Q: A tyrosine sits in a loop of this target, an archaeal protein tyrosine phosphatase, just ahead of a strand. How does the 94-residue minibinder meet that site?

The target: MFSTQSLMKKRVLFVCVHNSARSQMAEALLRALKGDNYEAYSAGIEPTEVDPNAVSAMAEIGIDISEQRSKGLDSMRDIHFDTIVTLCDAADSCPYIPGVHMHRAFPDPAGGGINAFRRVRDDIKRWIEDTF

The starting binder: SINAGDIPIELRNSKITIMDVSEKSAEKSAEDSIAFVRNYLKHGFKVTLEFDVKESENFSKSEFIERLKERLRKELGVKVERKGDELEVKLKNQ

A: The binder's Y40, H43 and F45 gather around that tyrosine, target Y96. The binder's first strand pairs with the backbone of target H101 and H103, while its first helix lies across H103 and reaches D89. All structures and outcomes here are computed predictions, not measurements.

Q: With T to R at position 17 and I to G at position 18, does the binder attach better?

A: No, it is predicted to attach far less well, so the start remains the working design. Binder T17 makes backbone hydrogen bonds to target H101 and H103, and binder I18 rests against H103. The mutant cannot be placed reliably. Glycine may loosen the strand, but neither mutation is tested alone.

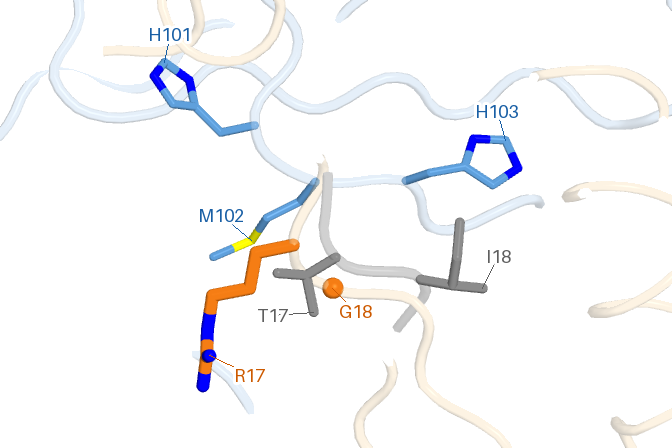
T to R at position 17 and I to G at position 18, overlaid on the earlier pose, with old side chains gray, new ones orange and target H101, M102 and H103 blue. Throughout, dashed lines are the polar contacts of just the one model drawn; some don't hold up in repeat predictions, and the text doesn't count them.

Q: Could D to E at position 32 with F to I at position 36 strengthen binding?

A: Yes, stronger binding is predicted, and both helix mutations enter the working design. The longer E32 keeps a hydrogen bond to the target's A90 backbone, adds one to H103 and reaches A105, despite the like charge of nearby D89. Binder I36 still touches target H103 but gives up T86 and V100. The credit belongs to the pair.

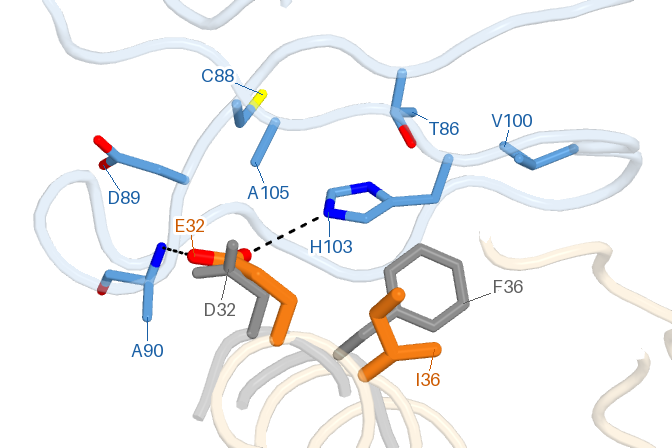
D to E at position 32 and F to I at position 36, near target D89, A90 and H103.

Q: Do A to S at position 4 and D to E at position 20 improve the fit?

A: No, predicted binding worsens, and both are dropped. Binder position 4 loses its faint contact with target R77 and D78. Binder E20 keeps the salt bridge to target R104 and touches W127, but approaches D130. Repulsion there is a possible cause.

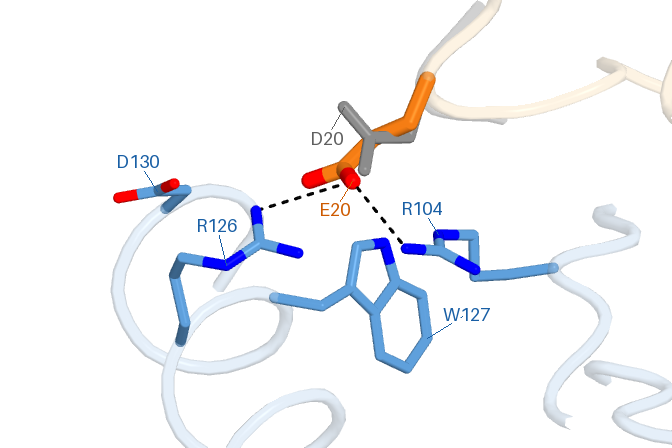
D to E at position 20, near target R104, W127 and D130.

Q: How does M to Y at position 19 compare with the working design?

A: It is predicted to bind far more weakly, so M19 stays. This binder strand residue lies against target M102, H103 and R104 and pairs with the H103 backbone. Tyrosine yields no dependable pose, perhaps because a rigid ring cannot fit where flexible methionine does.

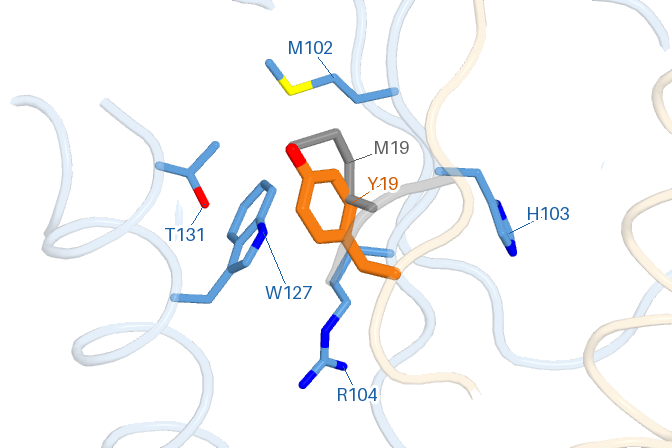
M to Y at position 19, near target M102, H103 and R104.

Q: What should K to Y at position 28 do to complex formation?

A: It is predicted to leave it about the same, and K28 stays. On the binder's helix, a salt bridge to target D89 gives way to a hydrogen bond with it, plus packing against D89 and A105. The trade appears even.

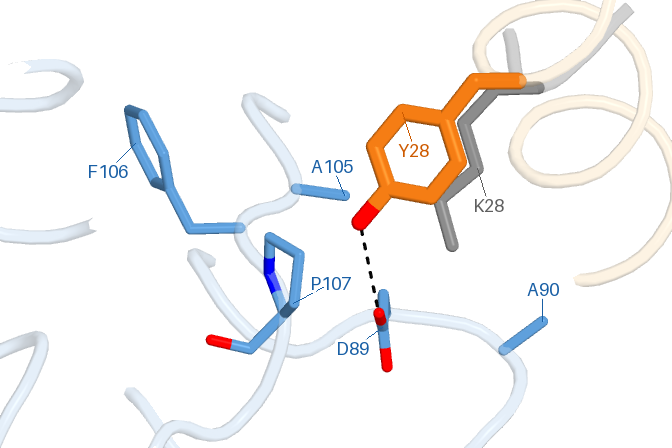
K to Y at position 28, near target D89 and A105.

Q: Does the binder attach better after M to N at position 19?

A: No, modelled attachment is much poorer, and the mutant is discarded. Binder N19 keeps the backbone bond to target H103 and adds a hydrogen bond to W127, but stops packing against H103 and R104. A short polar group seems a poor substitute for methionine's nonpolar surface.

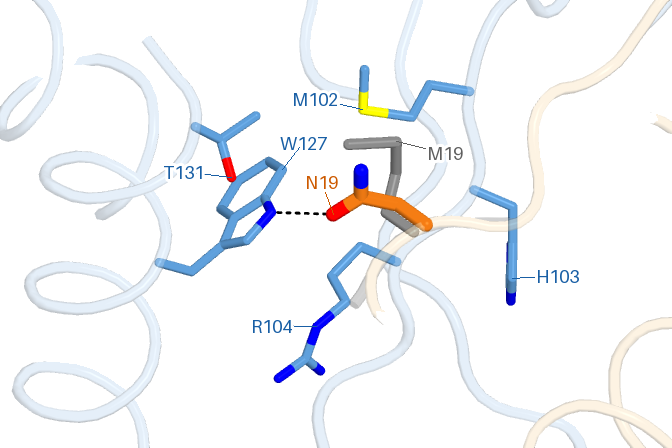
M to N at position 19, near target M102, H103 and W127.

Q: Could T to G at position 17 with Y to W at position 40 boost binding?

A: No, binding is expected to fall, and neither is kept. Binder G17 retains the strand pairing. Binder W40 touches target Y96, I97 and H101 but loses tyrosine's hydrogen bond to the I97 backbone, and the binder shifts. That loss or a floppier strand could be responsible.

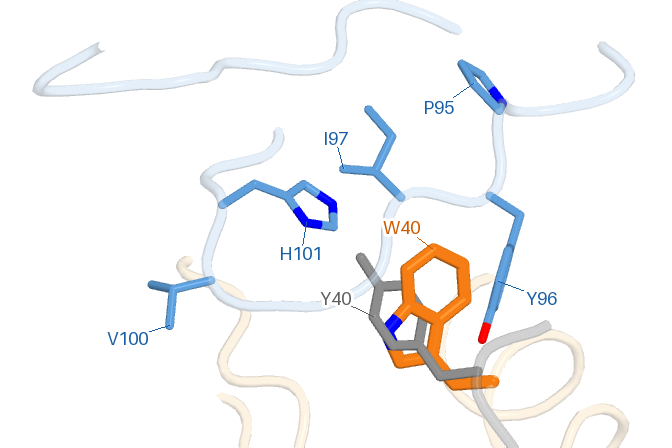
Y to W at position 40, near target Y96, I97 and H101.

Q: Does G to E at position 44 make the interface more complementary?

A: Yes, predicted binding improves, and E44 joins the working design. Glycine in this binder loop has no stable contact, whereas glutamate lies against target Y96 and hydrogen-bonds to it, plausibly explaining the gain. The binder also resettles, bringing its Y40 against target I97 and its F45 away from Y96.

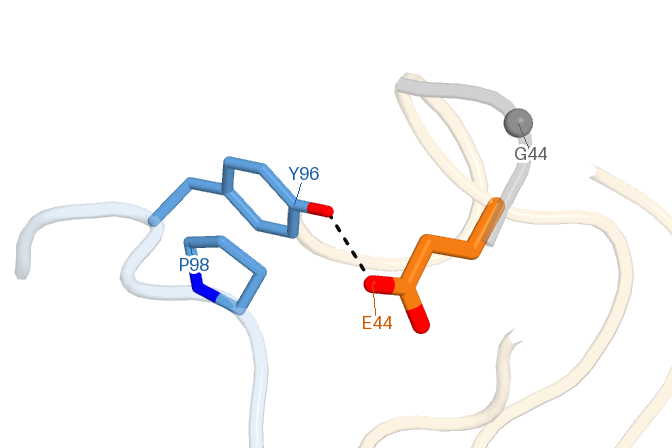
G to E at position 44, near target Y96 and P98.

Q: How does a mutant with E to K at position 32 and H to Y at position 43 bind?

A: Far more weakly than the working design, by prediction, so both are dropped. Binder K32 removes the like-charge pairing with target D89, yet loses the hydrogen bond to H103 and contact with A105. Binder Y43 touches target Y96, as histidine does. The lost bond may matter, but the two effects cannot be separated.

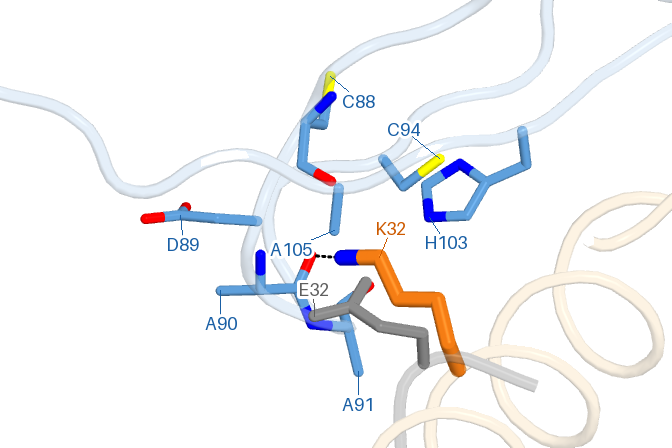
E to K at position 32, near target D89, A90 and H103.

Q: What is the forecast for N to K at position 39?

A: Complex formation is predicted to be favored, and K39 is carried forward. This binder helix position keeps its hydrogen bond to the target's C94 backbone and now lies along P95 and Y96. Lysine's long hydrocarbon stem probably supplies packing that asparagine cannot.

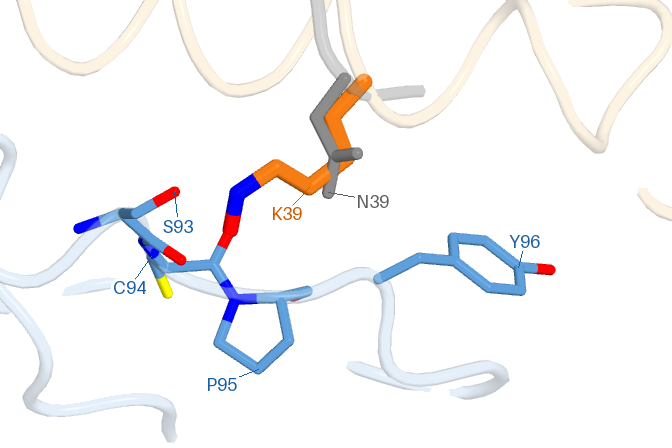
N to K at position 39, near target C94, P95 and Y96.

Q: Is attachment better after S to V at position 1?

A: No, it is modelled as about the same, and S1 stays. The binder's tip goes from grazing target H80 and F81 to grazing R77. Binder I2 gains contact with target L13 and L73 while binder D20 leaves target W127, with no evident net benefit.

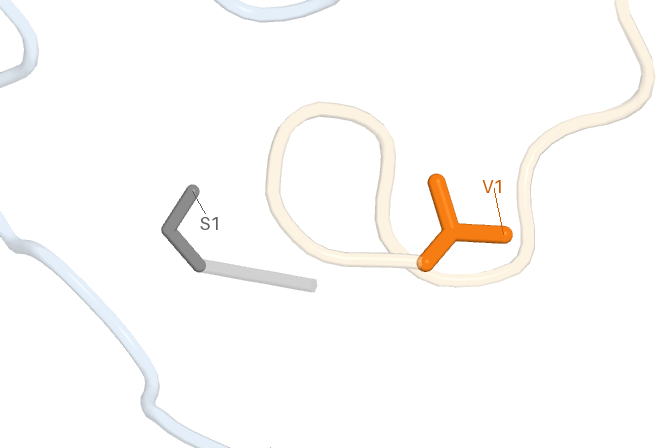
S to V at position 1, with the old binder overlaid on the new pose.

Q: Could K to Y at position 39 raise affinity?

A: No, predicted affinity drops sharply, so K39 remains. Tyrosine still touches target P95 and Y96 but loses the bond to the C94 backbone. The pose moves, binder Y40 stops packing against target Y96 and I97, and binder E44 loses its hydrogen bond. The ring seems to unsettle the whole patch.

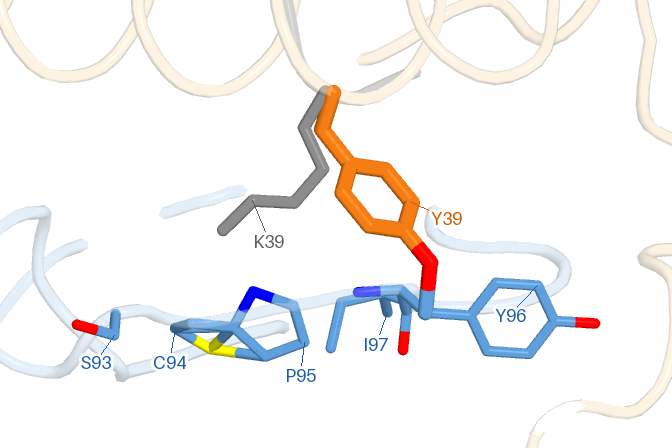
K to Y at position 39, near target C94, P95 and Y96.

Q: Does M to W at position 19 improve the fit?

A: No, computed binding is far worse, and methionine stays. Binder W19 reaches target T131 but loses both packing and backbone pairing with H103. Its bulk may pry the strands apart.

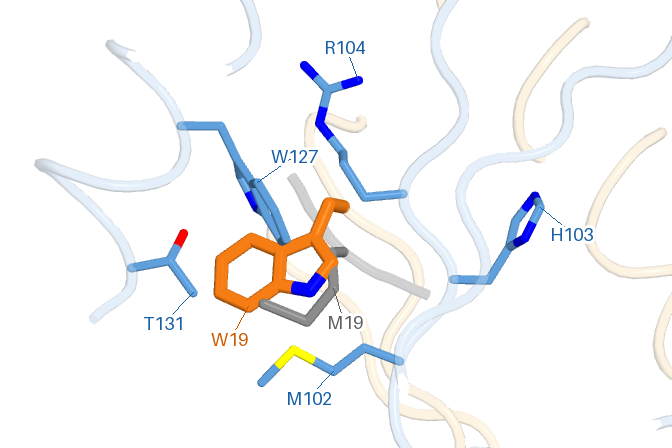
M to W at position 19, near target H103, R104 and T131.

Q: How does E to L at position 44 compare with the working design?

A: It is expected to bind much more weakly, and is set aside. Leucine still touches target Y96, but its side chain cannot hydrogen-bond, which suggests that glutamate's polar end is what counts.

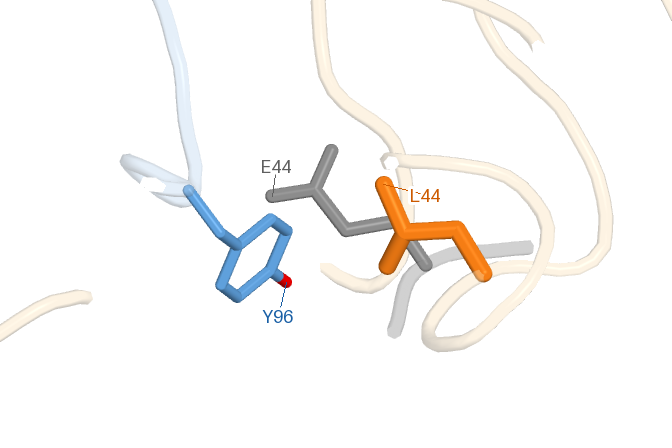
E to L at position 44, beside target Y96.

Q: What should I to F at position 18 with E to G at position 44 do to the complex?

A: Its formation is predicted to be strongly disfavored, and neither is adopted. Binder F18 makes fuller contact with target H103, but binder G44 lets go of target Y96 and the pose shifts. The earlier comparison of glycine and glutamate points to position 44, though F18 may contribute.

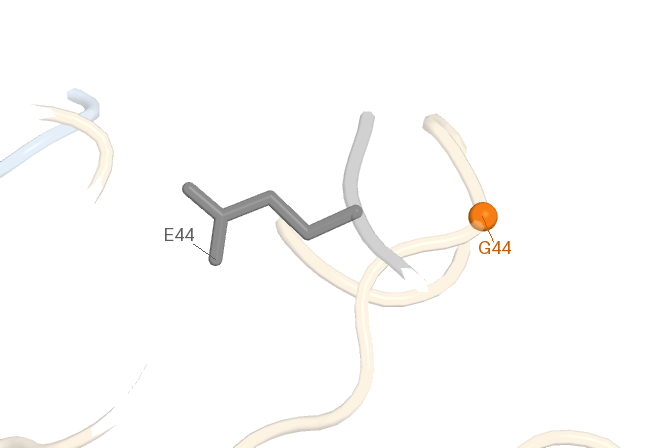
E to G at position 44, with the old binder overlaid on the new pose.

Q: Does the binder attach better with M to K at position 19?

A: No, predicted attachment is far poorer, and M19 is retained. No trustworthy pose emerges, so there are no new contacts to explain it. A charge is presumably costly where methionine nestles against target M102, H103 and R104.

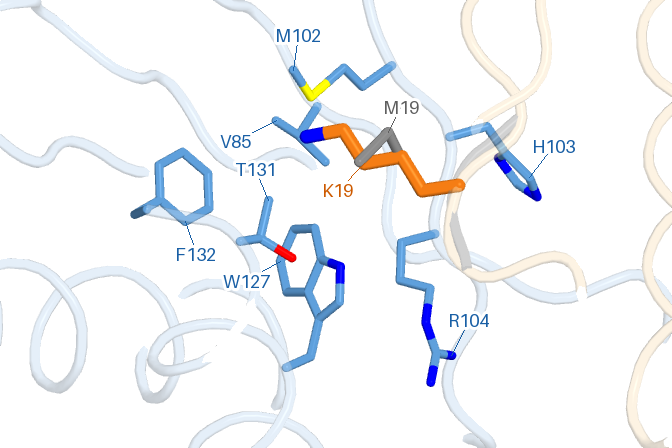
M to K at position 19, overlaid on the earlier pose near target M102, H103 and R104.

Q: Which design comes out best overall?

A: The one combining D to E at position 32, F to I at position 36, N to K at position 39 and G to E at position 44. It is predicted to bind far better than the start, with a confidently modelled interface.

Its sequence: SINAGDIPIELRNSKITIMDVSEKSAEKSAEESIAIVRKYLKHEFKVTLEFDVKESENFSKSEFIERLKERLRKELGVKVERKGDELEVKLKNQ

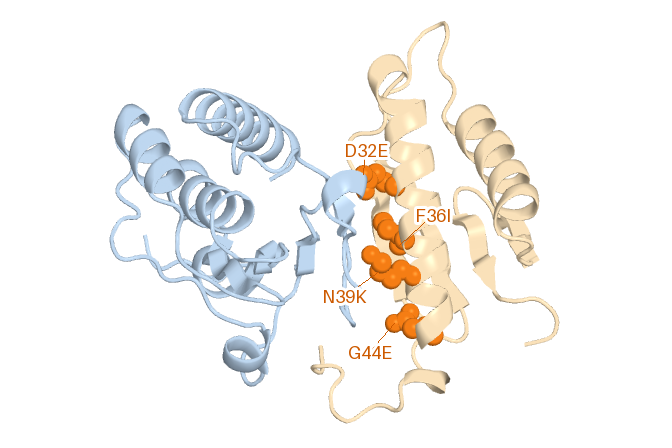
The whole final complex, with the target pale blue, the binder pale orange and side chains that differ from the start as orange spheres.

Q: What does this target want from a binder?

A: The predictions favor a binder strand whose T17 and M19 pair with the target backbone at H101 and H103. Position 19 appears to need a flexible, nonpolar side chain, and binder D20 supplies a short acid for target R104.

Along the helix, they favor binder E32 and I36 together over target H103. Around target Y96, they favor side chains that both pack and hydrogen-bond: binder K39 bonds to the target's C94 backbone, binder Y40 to its I97 backbone, and binder E44 to Y96 itself.

They argue against aromatic, short polar or positively charged replacements at binder position 19, and against giving up the hydrogen bonds at positions 39 and 44 for packing alone.